# Nanobody substitutions against a DUF3826 domain-containing protein

The target was a DUF3826 domain-containing protein from Flavobacteriaceae.

Target sequence: MKNIVKILAIALVMVAGVQYTNAQSLSQDADRPEVIAKKKVADISTKLGIDDSQERALFRYYTSYEMKYKKNLAGKDLNEPKLAAEKKEYMDDLKANVKKTLNDEQYNKWLAMLKE

Starting nanobody, numbered sequentially along the chain: EVQLVESGGGLVQAGGSLRLSCAASGFTVSNYYMDWYRQAPGKQRVVVASIYPWSFTDYSNSVKGRFTISRDNAKNTVYLQMNSLKPEDTAVYYCAALNLLFSMLDTPYWGQGTQVTVSS

Folding the sequences together gives this model.
Amino acid sequence: MKNIVKILAIALVMVAGVQYTNAQSLSQDADRPEVIAKKKVADISTKLGIDDSQERALFRYYTSYEMKYKKNLAGKDLNEPKLAAEKKEYMDDLKANVKKTLNDEQYNKWLAMLKE
Amino acid sequence: EVQLVESGGGLVQAGGSLRLSCAASGFTVSNYYMDWYRQAPGKQRVVVASIYPWSFTDYSNSVKGRFTISRDNAKNTVYLQMNSLKPEDTAVYYCAALNLLFSMLDTPYWGQGTQVTVSS
């Protein structure tokens, strides 16, 4: 309860200044496909020990995947068969590209990470 | 029709500078991953610099601090400023473009390349 009151008071004070711009910027950054991709690839890099060339490639694969997802799937009913098939297509493309880039040991670890 | 035209290559002494240009037509460079690659005689083509739509840049370790990639969206052109050139930078330099929404069937567009020769 005290933290909620402090948040509301800060929001009221900051509306006259910079808070709106900062809050909007942070939200937009968090939702950007390239930001999501960078976080996911950083986690992969830490866990799998990939080199710079592999990291660059994975970042592009993930950015492309996240952009397609945001453009065509986000906010929609993914139980619809056509949209479910489209999501599977994007994931299959990602898997194929990652398989070309990682060695067999790294790829198997990546597949395990994908299943969470 | 997609075209990439590189220019600005030439002969330069070690320690010198060159600025390469990649003029693009048929697509908007800000919607693509844009790269500079180089290929030395008898070697594989390797990436040296990349620029992304959100203006993030990346460099190979061999050129980091010496080369700068940039983009002019109004001219639909990507540049490579090459400073402190070394004989080992001698190569054909290629501009490459890959759509942000590529699938596994898509391949990059390539220019024809421009020769850079760095003499001792």

Nothing was measured in a laboratory: every structure was computed, and every outcome was judged from the predicted interface.

## 1. D58S

D58S was a poorer predicted binder than the starting design, which remained the parent, the best design so far. D58, in the binder's CDR2, had formed a salt bridge with target R56, and the variant could not be placed reliably on the target. Serine may have been too short to reach that arginine.

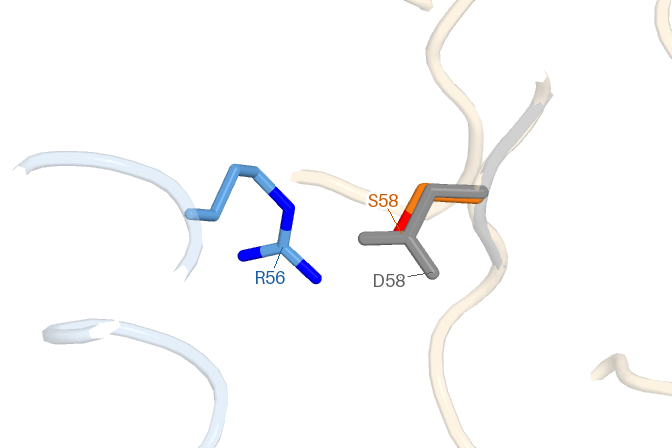
D58S overlaid on the parent's pose near target R56, with the old side chain gray, the new one orange and target residues blue. These views use one predicted model apiece and draw its polar contacts as dashes; some don't hold up in repeat predictions, and the text doesn't count them.

## 2. F102Y

Predicted affinity fell with F102Y. In the parent, this CDR3 ring lay against target R60, Y61 and S64, while its backbone hydrogen-bonded to S64 and K68. The variant had no dependable pose, but the added hydroxyl may have been difficult to accommodate there.

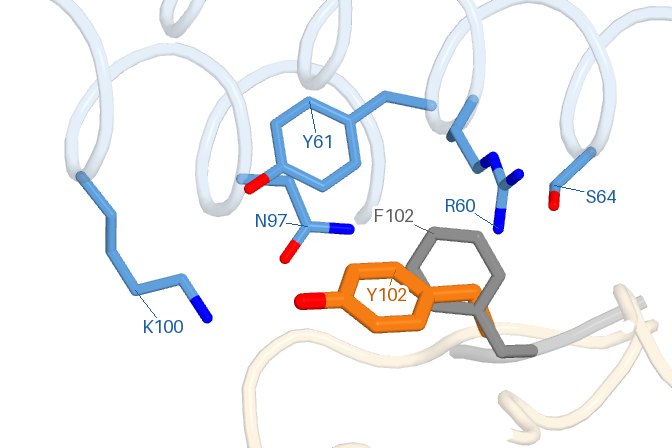
F102Y with target R60, Y61, S64, N97 and K100.

## 3. F56D

F56D gave a predicted loss. The binder's F56, in CDR2, had made no consistent contact with the target, and the variant's placement was uncertain, so the contacts did not explain the result.

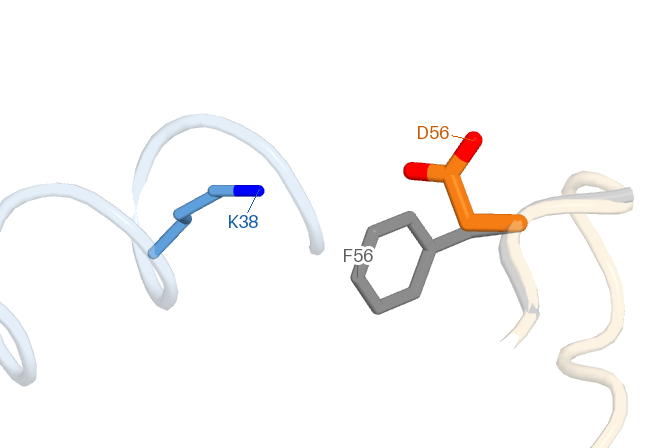
F56D overlaid on the parent's pose near target K38.

## 4. Y52N+L101W+F102L

Y52N+L101W+F102L lowered predicted affinity. Binder Y52 had rested against target F59 and R60 and hydrogen-bonded to R60, L101 had touched target M67 and K68, and F102 had covered the patch around target Y61. No convincing pose emerged, and the loss could not be assigned to any one substitution.

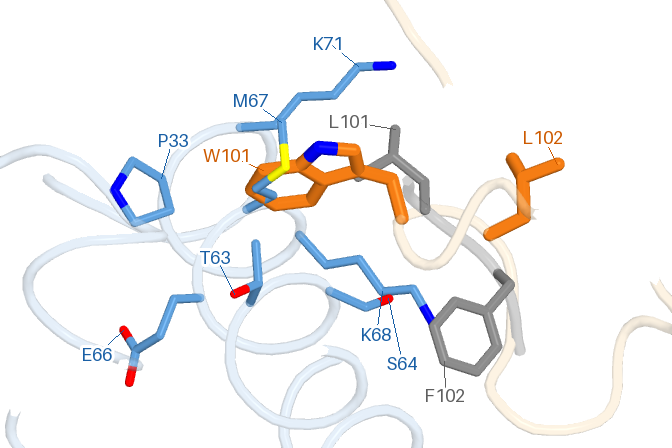
L101W+F102L overlaid on the parent's pose near target S64, M67, K68 and K71.

## 5. D35E

D35E made a poorer predicted binder. D35, in the binder's CDR1, had formed a salt bridge with target R60, whereas the variant found no reliable placement. Glutamate keeps the charge but adds a methylene group, suggesting that the pairing depended on side-chain length.

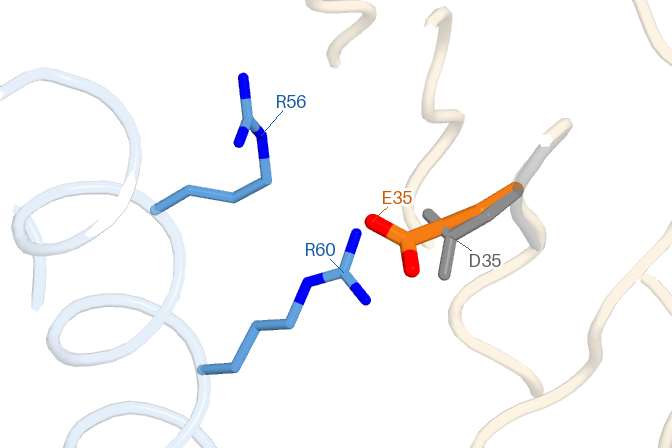
D35E overlaid on the parent's pose near target R56 and R60.

## 6. F102L

F102L alone was a predicted loss. It removed the ring that had met target R60, Y61 and S64, and left the pose uncertain. Since tyrosine had also fared worse, this parent seemed to prefer a flat ring without a polar tip.

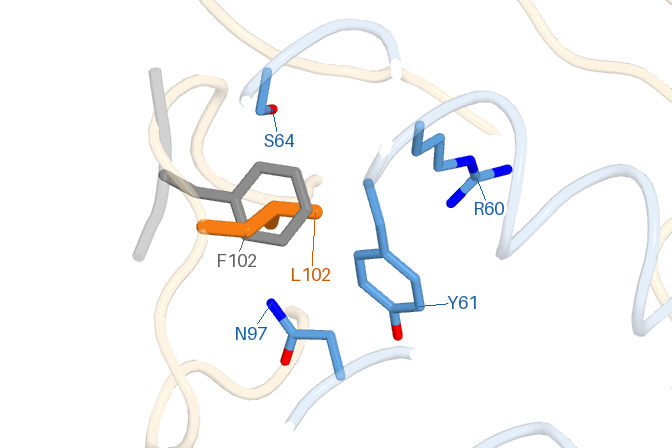
F102L with target R60, Y61, S64 and N97.

## 7. D35F+S50A+L100F

With D35F+S50A+L100F, predicted affinity fell. The binder gave up the carboxylate and hydroxyl that had engaged target R60, and a bulkier ring replaced the leucine against target M67. Leaving the arginine without those polar partners was plausibly costly, although the variant had no trustworthy pose and the effects could not be separated.

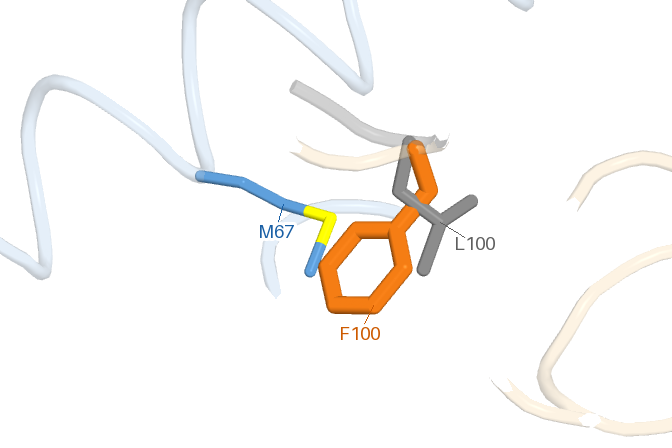
L100F overlaid on the parent's pose near target M67.

## 8. Y33I+D58Q

Y33I+D58Q brought a large predicted gain and became the parent. In CDR1, I33 still leaned on target R60 but lacked the tyrosine's hydrogen bond to its backbone. Binder Q58 lay against target R56 in place of the salt bridge, so a negative charge was not essential there.

CDR3 also rearranged: L100 gained contact with target T63 and S64, and M104 with target R60, while F102 stopped packing against target R60, Y61 and S64. The surfaces may have fitted together better, but neither substitution could be credited alone.

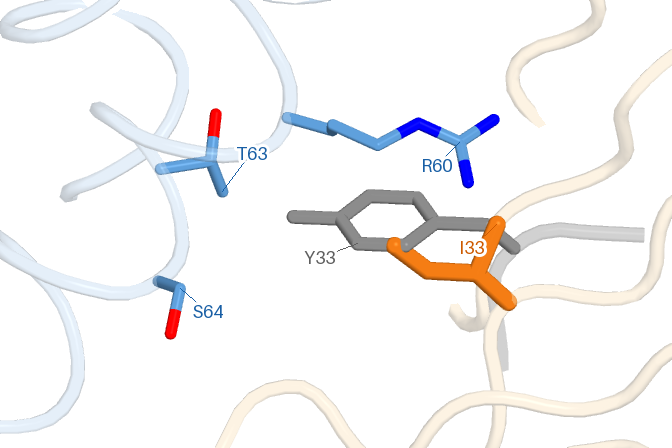
Y33I with target R60, T63 and S64.

## 9. W54G

Predicted affinity fell sharply with W54G. The CDR2 tryptophan had spread across target E34, F59 and T63, and without it the binder could not be positioned with confidence. Glycine has no side chain and probably left that patch uncovered in this loop.

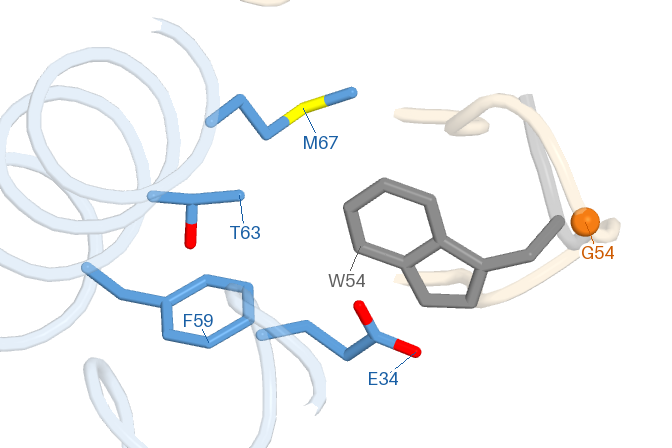
W54G overlaid on the parent's pose near target E34, F59, T63 and M67.

## 10. L101F

L101F left predicted affinity essentially unchanged and was not kept. The ring retained leucine's contacts with target M67 and K71 and added K68. Binder F102 regained contacts around target R60 and Y61, but L100 and M104 lost those acquired in trial 8, so the changes may have cancelled out.

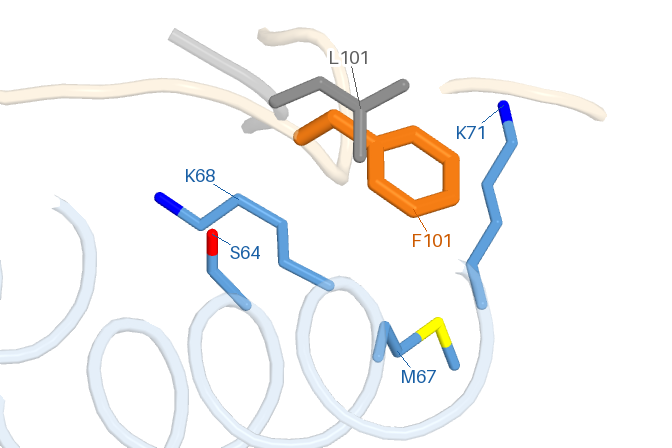
L101F with target S64, M67, K68 and K71.

## 11. Y52F

Y52F was a far poorer predicted binder. Either ring sat against target F59 and R60, and elsewhere binder M104 lost contact with R60. The result pointed to a role for the hydroxyl, but Y52 had shown no hydrogen bond to the target in this parent, so the contacts left the size of the loss unexplained.

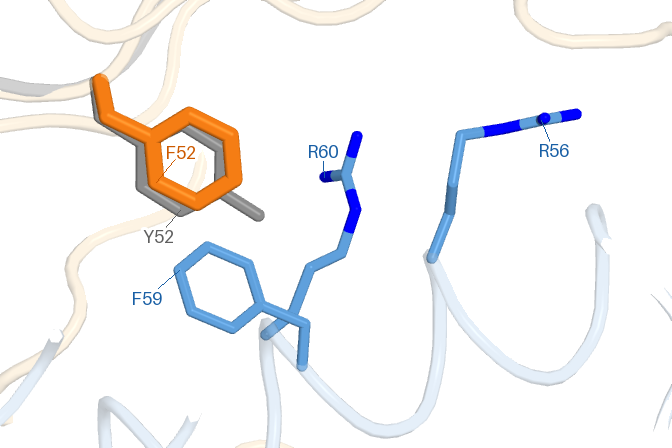
Y52F with target R56, F59 and R60.

## 12. M104N

Predicted affinity rose with M104N, which was carried forward. The CDR3 methionine had touched target R60, Y61 and S64, whereas asparagine made no lasting contact. Target R60 gained a hydrogen bond from binder Y52 and packing from L100, and binder V47 replaced Q58 against target R56. Binder N61 and L105 lost contact with target D52 and A96, respectively. Withdrawing the methionine may have let other residues settle more favorably around R60.

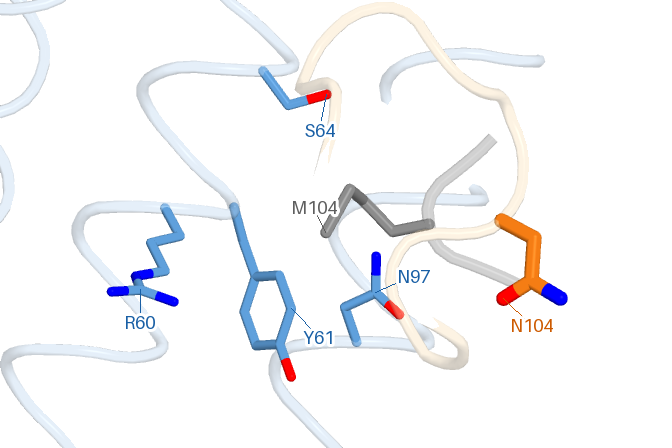
M104N with target R60, Y61, S64 and N97.

## 13. W54G

On the new parent, W54G again caused a large predicted loss. Packing against target E34, F59 and T63 gave way to a hydrogen bond from the glycine backbone to target R32, and the binder shifted. Its Y52 reached target T63 and its Q58 reached F59, but target R60 lost hydrogen bonds from binder S50 and Y52 and contact with L100. The new contacts apparently did not compensate.

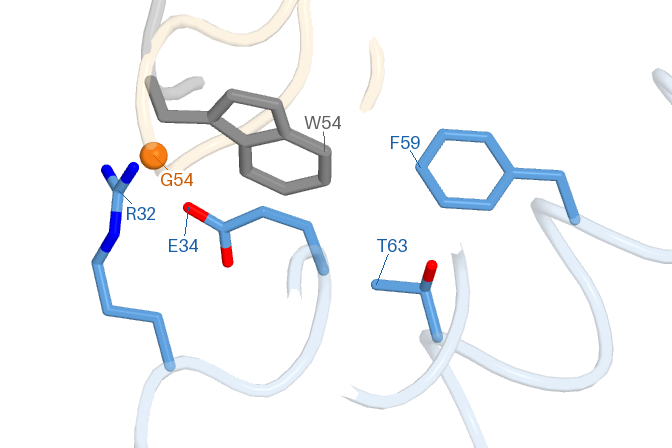
W54G with target R32, E34, F59 and T63.

## 14. Y52F+L101Q+F102V

Y52F+L101Q+F102V produced a much poorer predicted binder. Binder F52 met target F59 and T63 but no longer engaged R60. Q101 only grazed target M67, where leucine had packed, while V102 kept the backbone hydrogen bond to target K68. Y52F was a likely contributor given trial 11, although this trial did not isolate it.

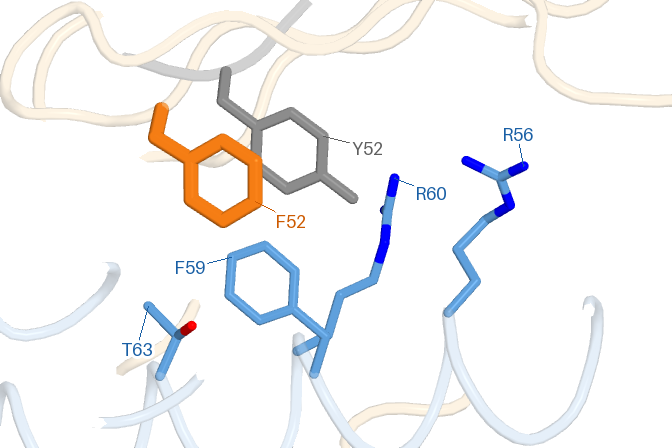
Y52F with target R56, F59, R60 and T63.

## 15. I33L+W54G+S55G

I33L+W54G+S55G was a better predicted binder and became the parent. Binder L33 kept the contact with target R60, the G54 backbone hydrogen-bonded to target R32 and E34, and G55 brushed E34. Binder Y52 added packing against target E34 and T63, and its hydrogen bond moved to the backbone of R60. Binder S50 lost its bond to R60, and V47 left target R56.

W54G alone had twice been a large predicted loss, so its effect depended on the accompanying substitutions. Adjacent glycines may have let CDR2 bend its backbone toward the target, though I33L could also have contributed.

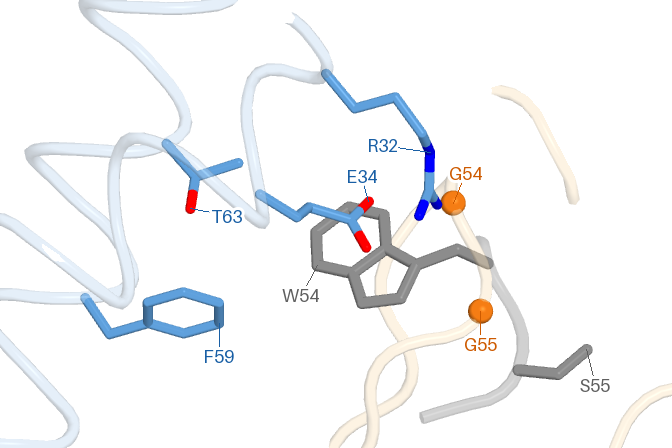
W54G+S55G with target R32, E34, F59 and T63.

## 16. F56K+Y59W+L101Y

Predicted affinity fell steeply with F56K+Y59W+L101Y. In this parent, binder F56 nestled against target E34, V35, K38 and F59, with a backbone hydrogen bond to E34. Binder Y59 only skimmed target R56, and L101 lay along target M67, K68 and K71. Replacing a well-packed ring with a positive charge near K38 could have hurt, but the variant's pose was unresolved and no single cause was established.

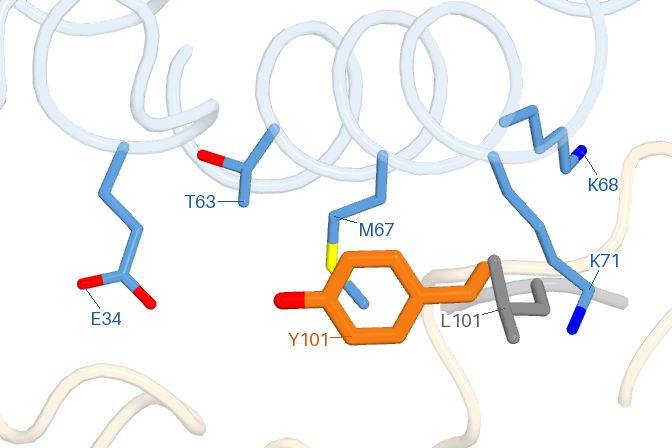
L101Y overlaid on the parent's pose near target M67, K68 and K71.

## 17. Y52N+G54K+D106E

Y52N+G54K+D106E was a large predicted loss. Asparagine removed the ring that had met target E34, F59, R60 and T63. Lysine may have disfavored the backbone shape that reached target R32 and E34, and glutamate lengthened the side chain that had formed a salt bridge with target K100. No credible pose emerged, and any of these changes could have been responsible.

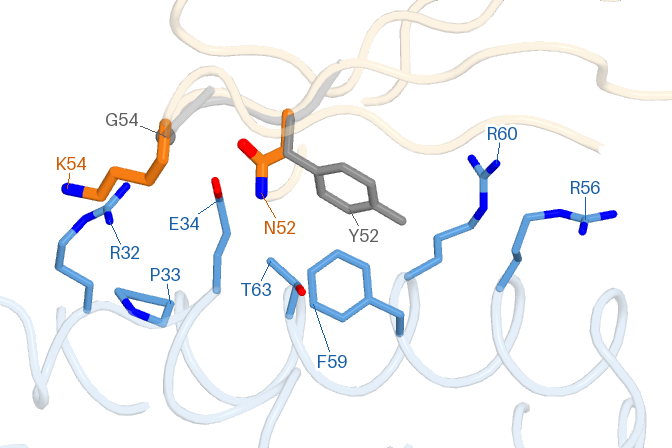
Y52N+G54K overlaid on the parent's pose near target R32, E34, F59, R60 and T63.

## What the predictions favored

The best design came from trial 15 and was a far better predicted binder than the start, differing from it by Y33L+W54G+S55G+D58Q+M104N.

Final sequence: EVQLVESGGGLVQAGGSLRLSCAASGFTVSNYLMDWYRQAPGKQRVVVASIYPGGFTQYSNSVKGRFTISRDNAKNTVYLQMNSLKPEDTAVYYCAALNLLFSNLDTPYWGQGTQVTVSS

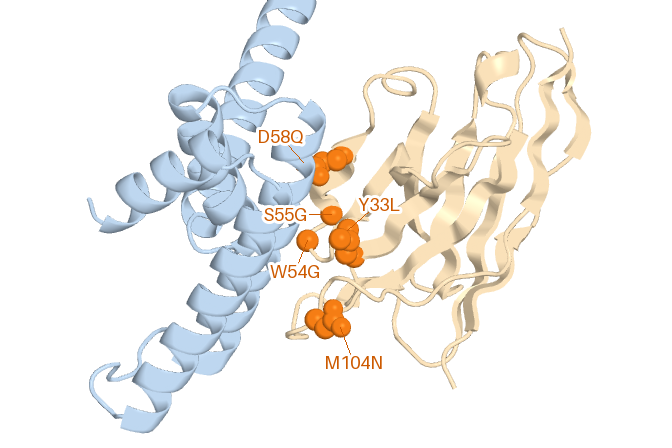
The final complex, with the target pale blue, the binder pale orange and side chains that differ from the start as orange spheres.

The predictions favored a binder built around R60 on the target's helical face, meeting it with a short acidic side chain at binder position 35, an aliphatic one at 33 and tyrosine at 52. Elsewhere in CDR2, the best design used glycines at 54 and 55 beside target R32 and E34, an aromatic ring at 56 against target V35, K38 and F59, and glutamine at 58 along target R56.

In CDR3, leucines at 100 and 101 covered target T63, S64, M67, K68 and K71, and the F102 backbone bonded to K68. Binder L105 met target Y61, and D106 paired with target K100. At binder position 104, asparagine was preferred to methionine despite making less contact.

The predictions disfavored lengthening the binder's D35, removing the Y52 hydroxyl, shortening position 58 to serine, placing a charge at 56, and exchanging F102 for tyrosine or leucine in the starting design. They accepted the removal of W54 only when I33L+S55G came with it.